Client: The target is an Lrp/AsnC family transcriptional regulator from the Pseudomonas syringae group: MTNQTLADQIGMSASPFWRRVKQLEEHRYVLGYRAVLDRRKIGLGVMVFIRVSIDSHSEAEARKFEQEVMQLDNVVACYSIGGDADFLLQVVARDLDSFADFAIRRLPGIKEMQSMFVLKEIKPFVSFTVKPAA

The starting nanobody, numbered sequentially along its chain, is: QVQLVESGGGLVQAGGSLRLSCAASGSTFSIGNVGWYRQAPGKQRDFLAVILGDGNPLYADSVKGRFTISRDNAKNTAYLQMNSLKVEDTAVYYCAARERRGSDPGYWGQGTQVTVSS

Here is the predicted structure of the unmutated complex.
């Protein structure tokens, strides 16, 4: 059962809180709802950031790389970045074996890469901070 | 077409060393990420080490400190240096690699036998 179905039933109860939540969803301030999971307890013990340069000067090949990355479940985030690299990938895996398998079988061949293994998450992202207008 | 060829296997006494090589044969493609695995008779294939295109290595706990993975990009070759070998290291050793710029899934070599005698 989706939260939308439950929210519709509850919102018809005339609660002012649920009306305001519904308005935020309708205006796309709230894009969805997700559980915040403990990465290690669900068995994702490896996290790697990878800076990537592709051997291309064309927008078409950059778009092809982006499309390939969208199909990689191990890549949980990908950013187009400035500086000496084209992309920054955030990769997770269960263990070193599964990361190695992903790297060998699925991670695209790249002109240059720099891999940076996460040793400790000091301040993990959970949510954006929302402050009232002054 | 890409074919990976392992070499450097053979018979060695316990405590000895071997250096395995993994090179592409019959192709001019550049080897990207490279992994080494082994399979002893009746057992599943075990991960040993991987070296990424940037030269960053990772090791399984079972071989850390004894095995060293490396690469020589000028020779388009990856290596597995195996020191302090034990009888338990007896297996067929396989490399697996992905082409740096290719879209194909990774490739496996045919394997090379390593036998460690007591």
């Amino acid at each position: 059962m989706t939260n939308q179905t439950l929210a519709d039933q509850i919102g018809m109860s005339a609660s002012p809180f649920w009306r305001r939540v519904k308005q935020l969803e309708e205006h796309r301030y709230v894009l969805g709802y997700r559980a915040v999971l403990d990465r290690r307890k669900i068995g994702l013990g490896v996290m790697v950031f990878i800076r990537v340069s592709i051997d291309s000067h064309s927008e078409a090949e950059a778009r092809k790389f982006e499309q390939e990355v969208m199909q990689l479940d191990n890549v949980v985030a990908c950013y187009s970045i400035g500086g000496d690299a084209d992309f920054l990938l955030q990769v997770v895996a269960r263990d070193l074996d599964s990361f190695a398998d992903f790297a060998i079988r699925r991670l695209p061949g790249i002109k240059e890469m720099q891999s940076m293994f996460v040793l400790k998450e000091i301040k993990p992202f959970v949510s954006f901070t929302v402050k009232p207008a002054a | 077409q890409v074919q990976l060829v392992e070499s450097g296997g053979g018979l060695v006494q316990a405590g000895g060393s071997l250096r395995l090589s993994c090179a592409a044969s019959g192709s001019t493609f550049s080897i990207g990420n490279v992994g080494w695995y082994r399979q002893a008779p009746g057992k599943q294939r075990d991960f040993l080490a991987v070296i990424l295109g940037d030269g960053n290595p990772l090791y399984a706990d079972s071989v850390k400190g004894r095995f060293t993975i490396s690469r020589d990009n000028a020779k388009n070759t990856a290596y597995l240096q195996m020191n302090s070998l034990k009888v338990e290291d007896t297996a067929v050793y396989y490399c697996a690699a992905r082409e740096r710029r290719g879209s194909d899934p990774g490739y496996w070599g045919q394997g090379t036998q390593v036998t460690v005698s007591s």

Consultant: Every structure and binding effect here is a prediction, presumably a reasonable guess, and none is a measurement.

Client: What does N33Y do? In the binder's CDR1, N33 rests against target A103 and hydrogen-bonds to its backbone.

Consultant: The mutant ranks far lower than the starting sequence, and no reliable binding arrangement emerges. A tyrosine ring is probably too bulky this close to the target helix.

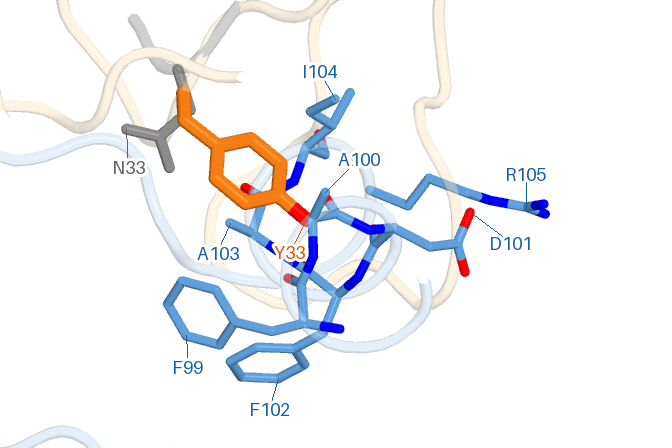
N33Y overlaid on the parent's pose near target A103 and I104, with the old side chain gray, the new one orange and target residues blue. Throughout, dashed lines are the polar contacts of just the one model drawn; the text follows the consensus of the predictions, so the two can differ.

Client: What about R98E? This CDR3 arginine lies against target I104 and L107 and hydrogen-bonds to the backbone of R105 and L107.

Consultant: It is a large predicted loss, with no dependable pose. Backbone carbonyls at the end of a helix tend to welcome positive charge, so glutamate may be repelled where arginine donates hydrogen bonds.

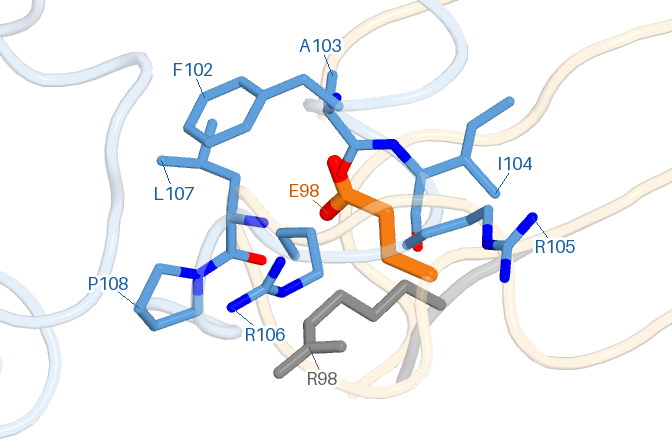
R98E overlaid on the parent's pose beside target I104, R105 and L107.

Client: And G35F, at a CDR1 glycine that only grazes target I104?

Consultant: That mutant is predicted to bind much worse, and its placement is uncertain. The absence of a side chain may be what leaves room for I104, and a ring would fill that space.

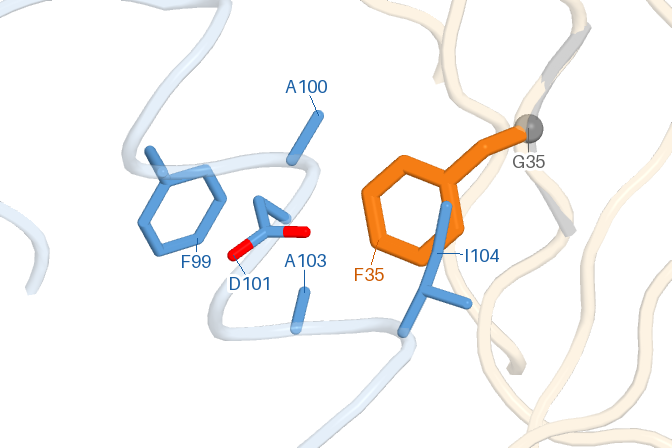
G35F overlaid on the parent's pose near target A103 and I104.

Client: How does R98F fare, with a ring replacing the arginine that meets target I104, R105 and L107?

Consultant: It ranks far below the parent sequence and finds no convincing pose. Phenylalanine offers nonpolar surface but neither charge nor side-chain hydrogen bonds, which suggests that packing alone is insufficient here.

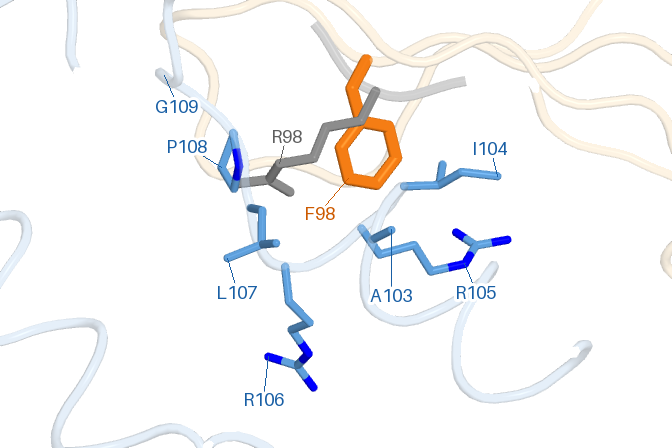
R98F with the target stretch from A103 to G109.

Client: R98Q puts a neutral, polar side chain against those same target residues. What happens?

Consultant: It is expected to reduce affinity, though less severely than glutamate or phenylalanine, and the pose is again unreliable. Glutamine can donate hydrogen bonds, but presumably lacks the reach and charge to replace arginine.

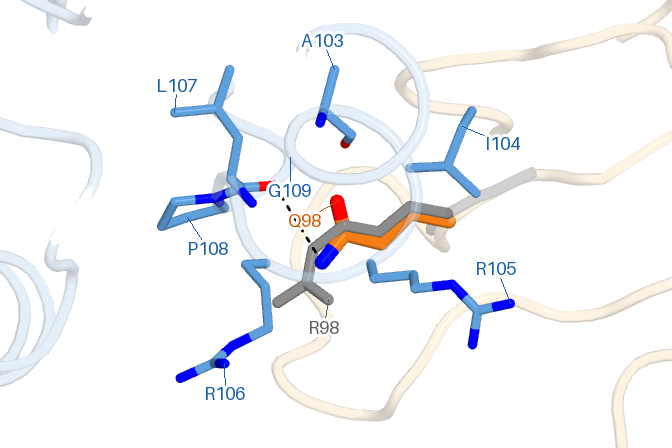
R98Q near target I104, R105 and L107.

Client: And R98L, given arginine's contact with the aliphatic target residues I104 and L107?

Consultant: The modelled interface deteriorates sharply, leaving no trustworthy pose. Leucine, like phenylalanine, probably leaves the target's backbone oxygens without a partner. The starting sequence remains the parent.

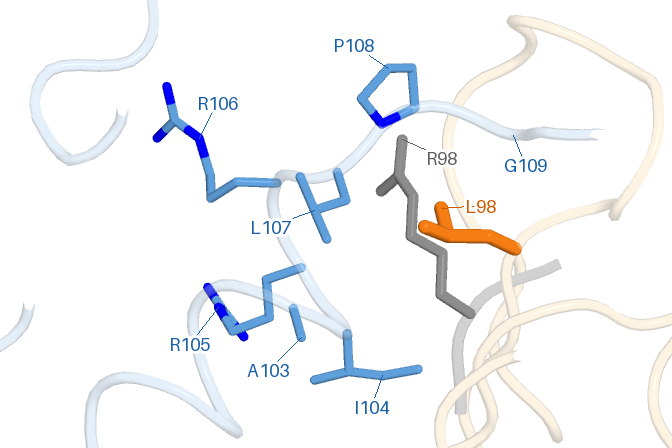
R98L alongside target residues A103 through G109.

Client: Take E99D with R101N, both in CDR3. Binder E99 just brushes target G109, while binder R101 lies against target D55 and forms a salt bridge with it.

Consultant: This mutant ranks higher and becomes the parent sequence. D99 has no consistent target contact, and N101 only skims target K111. Binder N33 gains contact with I104, while R98 loses its bond to the backbone of target R105. The salt bridge appears dispensable. The shorter side chains may let the loop settle differently, but the contacts don't explain the gain, and neither mutation can be credited alone.

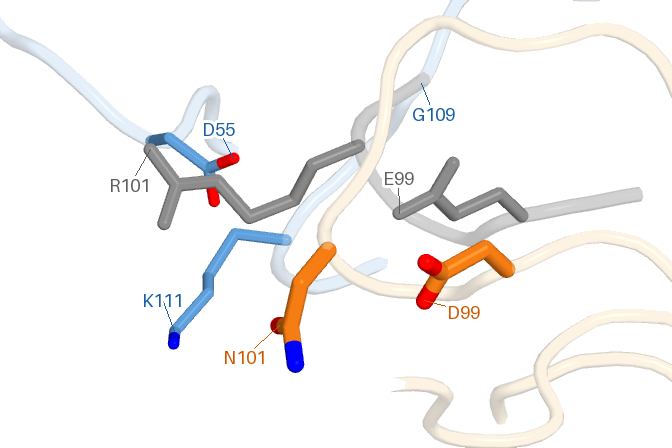
E99D and R101N with target D55, G109 and K111.

Client: What follows from L58F with R100K? In CDR2, L58 sits against target L96, F99 and F117; in CDR3, R100 lightly touches target I110 and K111.

Consultant: The pair is predicted to bind worse. F58 keeps L96 and F117 but loses F99, and K100 rests on K111. Binder L52 also loses target F117, and R98 loses I104. The ring may crowd the hydrophobic patch, although the lysine could also be responsible.

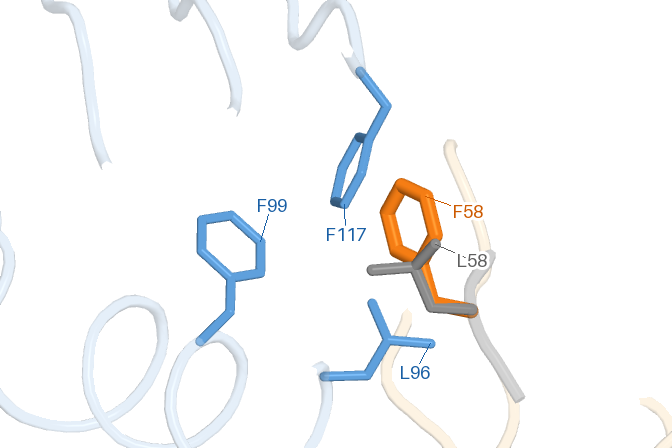
L58F beside target L96, F99 and F117.

Client: What about R98K? In the current parent, R98 contacts target I104 and P108 and hydrogen-bonds to the L107 backbone.

Consultant: It ranks about level, so the parent keeps arginine. Lysine retains the I104 and P108 contacts without the hydrogen bond. Although the earlier substitutions were on a different parent, the pattern suggests that a long, positively charged side chain matters more than that particular bond.

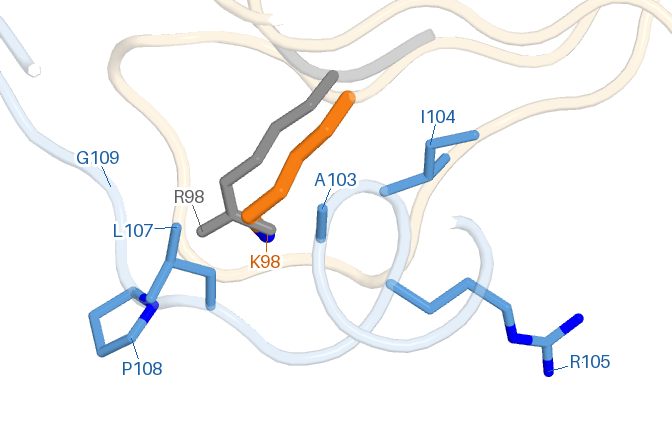
R98K with target I104, L107 and P108.

Client: How does D54P do? This CDR2 aspartate lies along target M113 and Q114 and hydrogen-bonds to both the backbone and side chain of S115.

Consultant: It is expected to reduce affinity greatly, and the binder has no well-defined placement. Proline cannot reproduce aspartate's polar contacts with the target strand, and its rigid ring may distort the CDR2 turn.

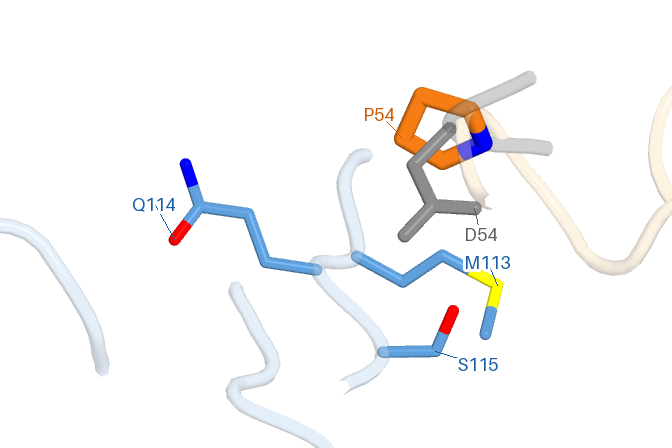
D54P overlaid on the parent's pose beside target M113, Q114 and S115.

Client: Suppose D54H replaces that partner of target S115, while R100Q replaces the arginine skimming target I110 and K111?

Consultant: The result is a predicted loss. H54 instead lies against K111 and forms a backbone-to-backbone hydrogen bond with it, while Q100 grazes G109 and K111. Binder Y37 gains target D101 and I104, and L52 gains A103, but V50 loses target A100, L52 loses F117 and N56 loses a bond to S115. The binder seems to shift, perhaps because aspartate anchored CDR2, though the two mutations cannot be separated.

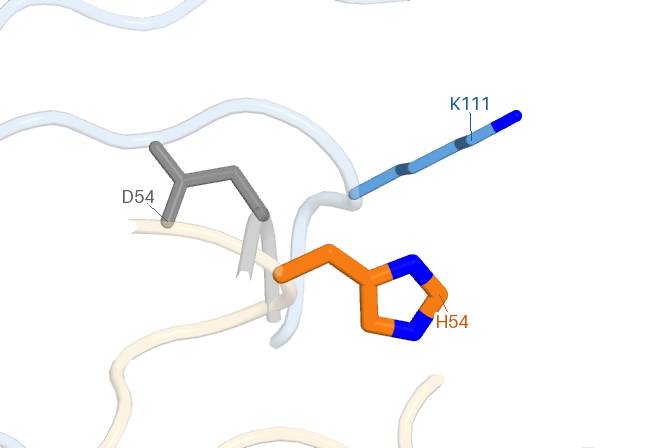
D54H near target K111, with the parent binder overlaid on the mutant's pose.

Client: And L58R, at the leucine facing target L96, F99 and F117?

Consultant: The mutant ranks far lower, without a credible pose. Burying a long, charged side chain among those hydrophobic residues would probably cost hydration and offer little in return.

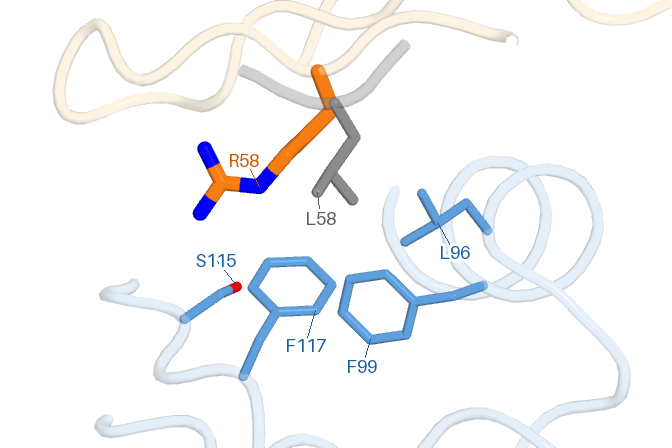
L58R with target L96, F99, S115 and F117.

Client: What does R100A do alone, trimming the arginine that lightly touches target I110 and K111?

Consultant: It is predicted to bind worse. The new alanine makes a backbone-to-backbone hydrogen bond with I110, and binder R98 regains its bond to the backbone of target R105, so the contacts don't account for the loss. Arginine may help shape the loop, and it stays.

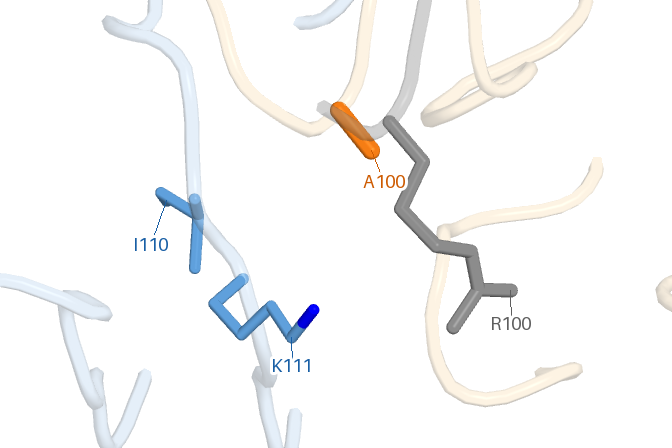
R100A next to target I110 and K111.

Client: How about N33I? The asparagine now touches target A103 and I104 and still hydrogen-bonds to the A103 backbone.

Consultant: The modelled interface improves, and this mutant becomes the parent sequence. I33 gives up the hydrogen bond but keeps both packing contacts and reaches target M113. Binder R98 now bonds to the A103 backbone, while losing contact with P108. A compact hydrophobic side chain probably suits this nonpolar spot without the crowding suspected for tyrosine.

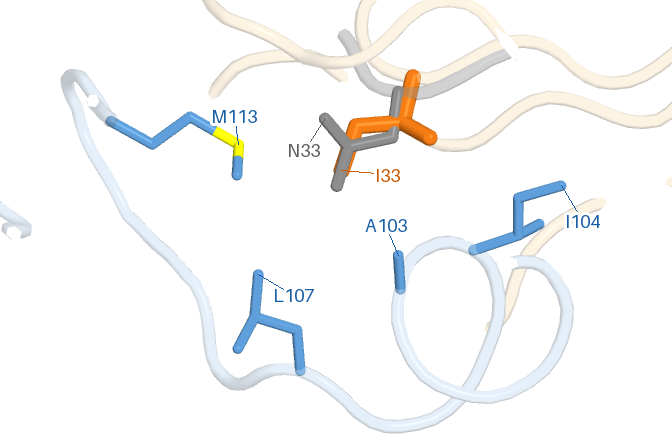
N33I among target A103, I104, L107 and M113.

Client: What happens with I33F and N101R together? Binder I33 contacts target A103, I104 and M113, while N101 brushes G109, I110 and K111.

Consultant: That is a large predicted loss, with the pose left unresolved. The tyrosine result makes the ring at 33 a plausible cause, but restoring arginine at 101 may contribute too.

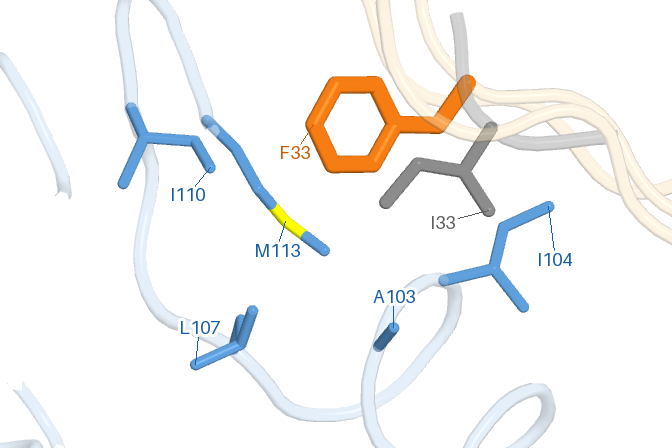
I33F with target A103, I104, L107, I110 and M113.

Client: And P105Y? This proline in the binder's CDR3 makes only glancing contact with target I104 and R105.

Consultant: Predicted binding is much worse, and no reliable complex emerges. Such slight contacts explain little. Proline may hold CDR3 in shape, or tyrosine may simply not fit.

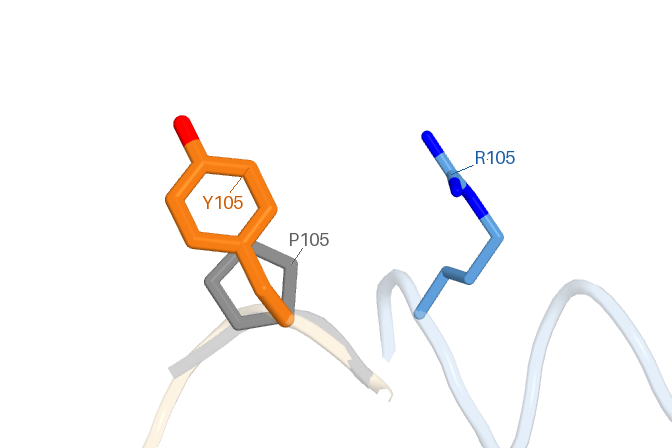
Binder P105Y near target R105.

Client: What about L58A, shortening the side chain that meets target L96, F99 and F117?

Consultant: It ranks higher and is carried forward. A58 keeps L96 and F117 but loses F99. Binder N56 gains a bond to the S115 backbone and contact with F117, while L52 trades M113 for S115. R98 loses its A103 bond and its packing against L107. A smaller side chain may let CDR2 sit closer to the target strand, which also fits the losses in the mutants carrying phenylalanine or arginine here.

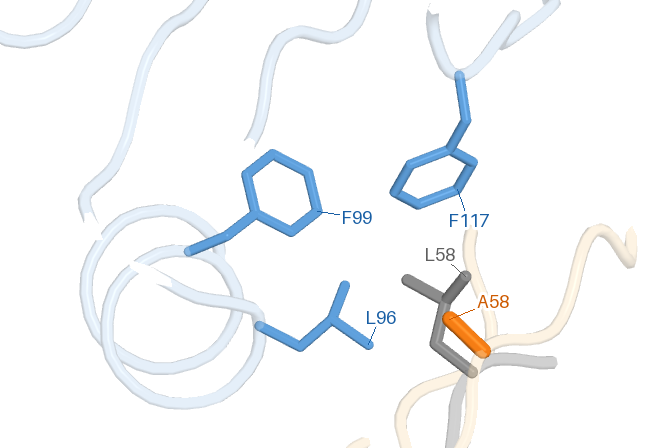
L58A facing target L96, F99 and F117.

Client: Which design is best overall?

Consultant: The one carrying N33I, L58A, E99D and R101N ranks far above the start and has a confidently predicted interface: QVQLVESGGGLVQAGGSLRLSCAASGSTFSIGIVGWYRQAPGKQRDFLAVILGDGNPAYADSVKGRFTISRDNAKNTAYLQMNSLKVEDTAVYYCAARDRNGSDPGYWGQGTQVTVSS

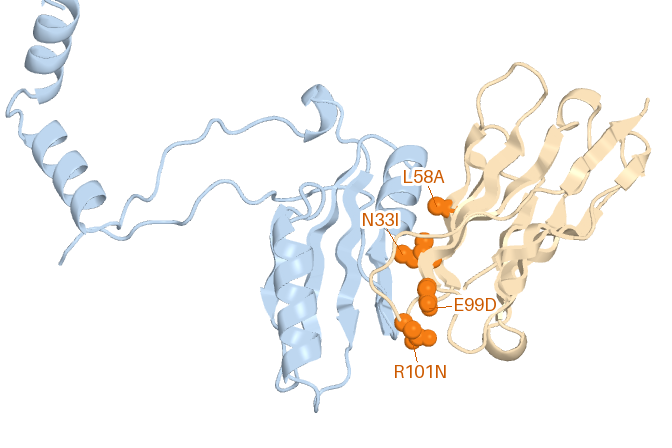
The whole final complex, with the target pale blue, the binder pale orange and side chains that differ from the start as orange spheres.

Client: So what does this target want from a binder?

Consultant: The predictions favor nonpolar cover for its hydrophobic face, with hydrogen bonds along the edges. Binder I33 meets target A103 and M113, A58 meets L96 and F117, and both positions seem to prefer nonpolar side chains of modest size. Binder F47, V50, L52 and A96 add packing across target L96, F99, A100, I104 and F117, although their individual importance is untested.

At one edge, the short polar binder residues D54 and N56 hydrogen-bond to target S115. At the other, binder position 98 favors a long, positive side chain, with arginine bonding to the backbone of target I104, R105 and L107. CDR3 also pairs its backbone with the target's, through R100 to I110, G102 to G109 and G106 to I104, while binder S103 bonds to target E68.

The predictions favor keeping binder G35, R100 and P105, along with D99 and N101 as a pair. They argue against aromatic rings at binder positions 33, 35 and 105, proline at 54, charge or extra bulk at 58, and neutral or acidic residues at 98.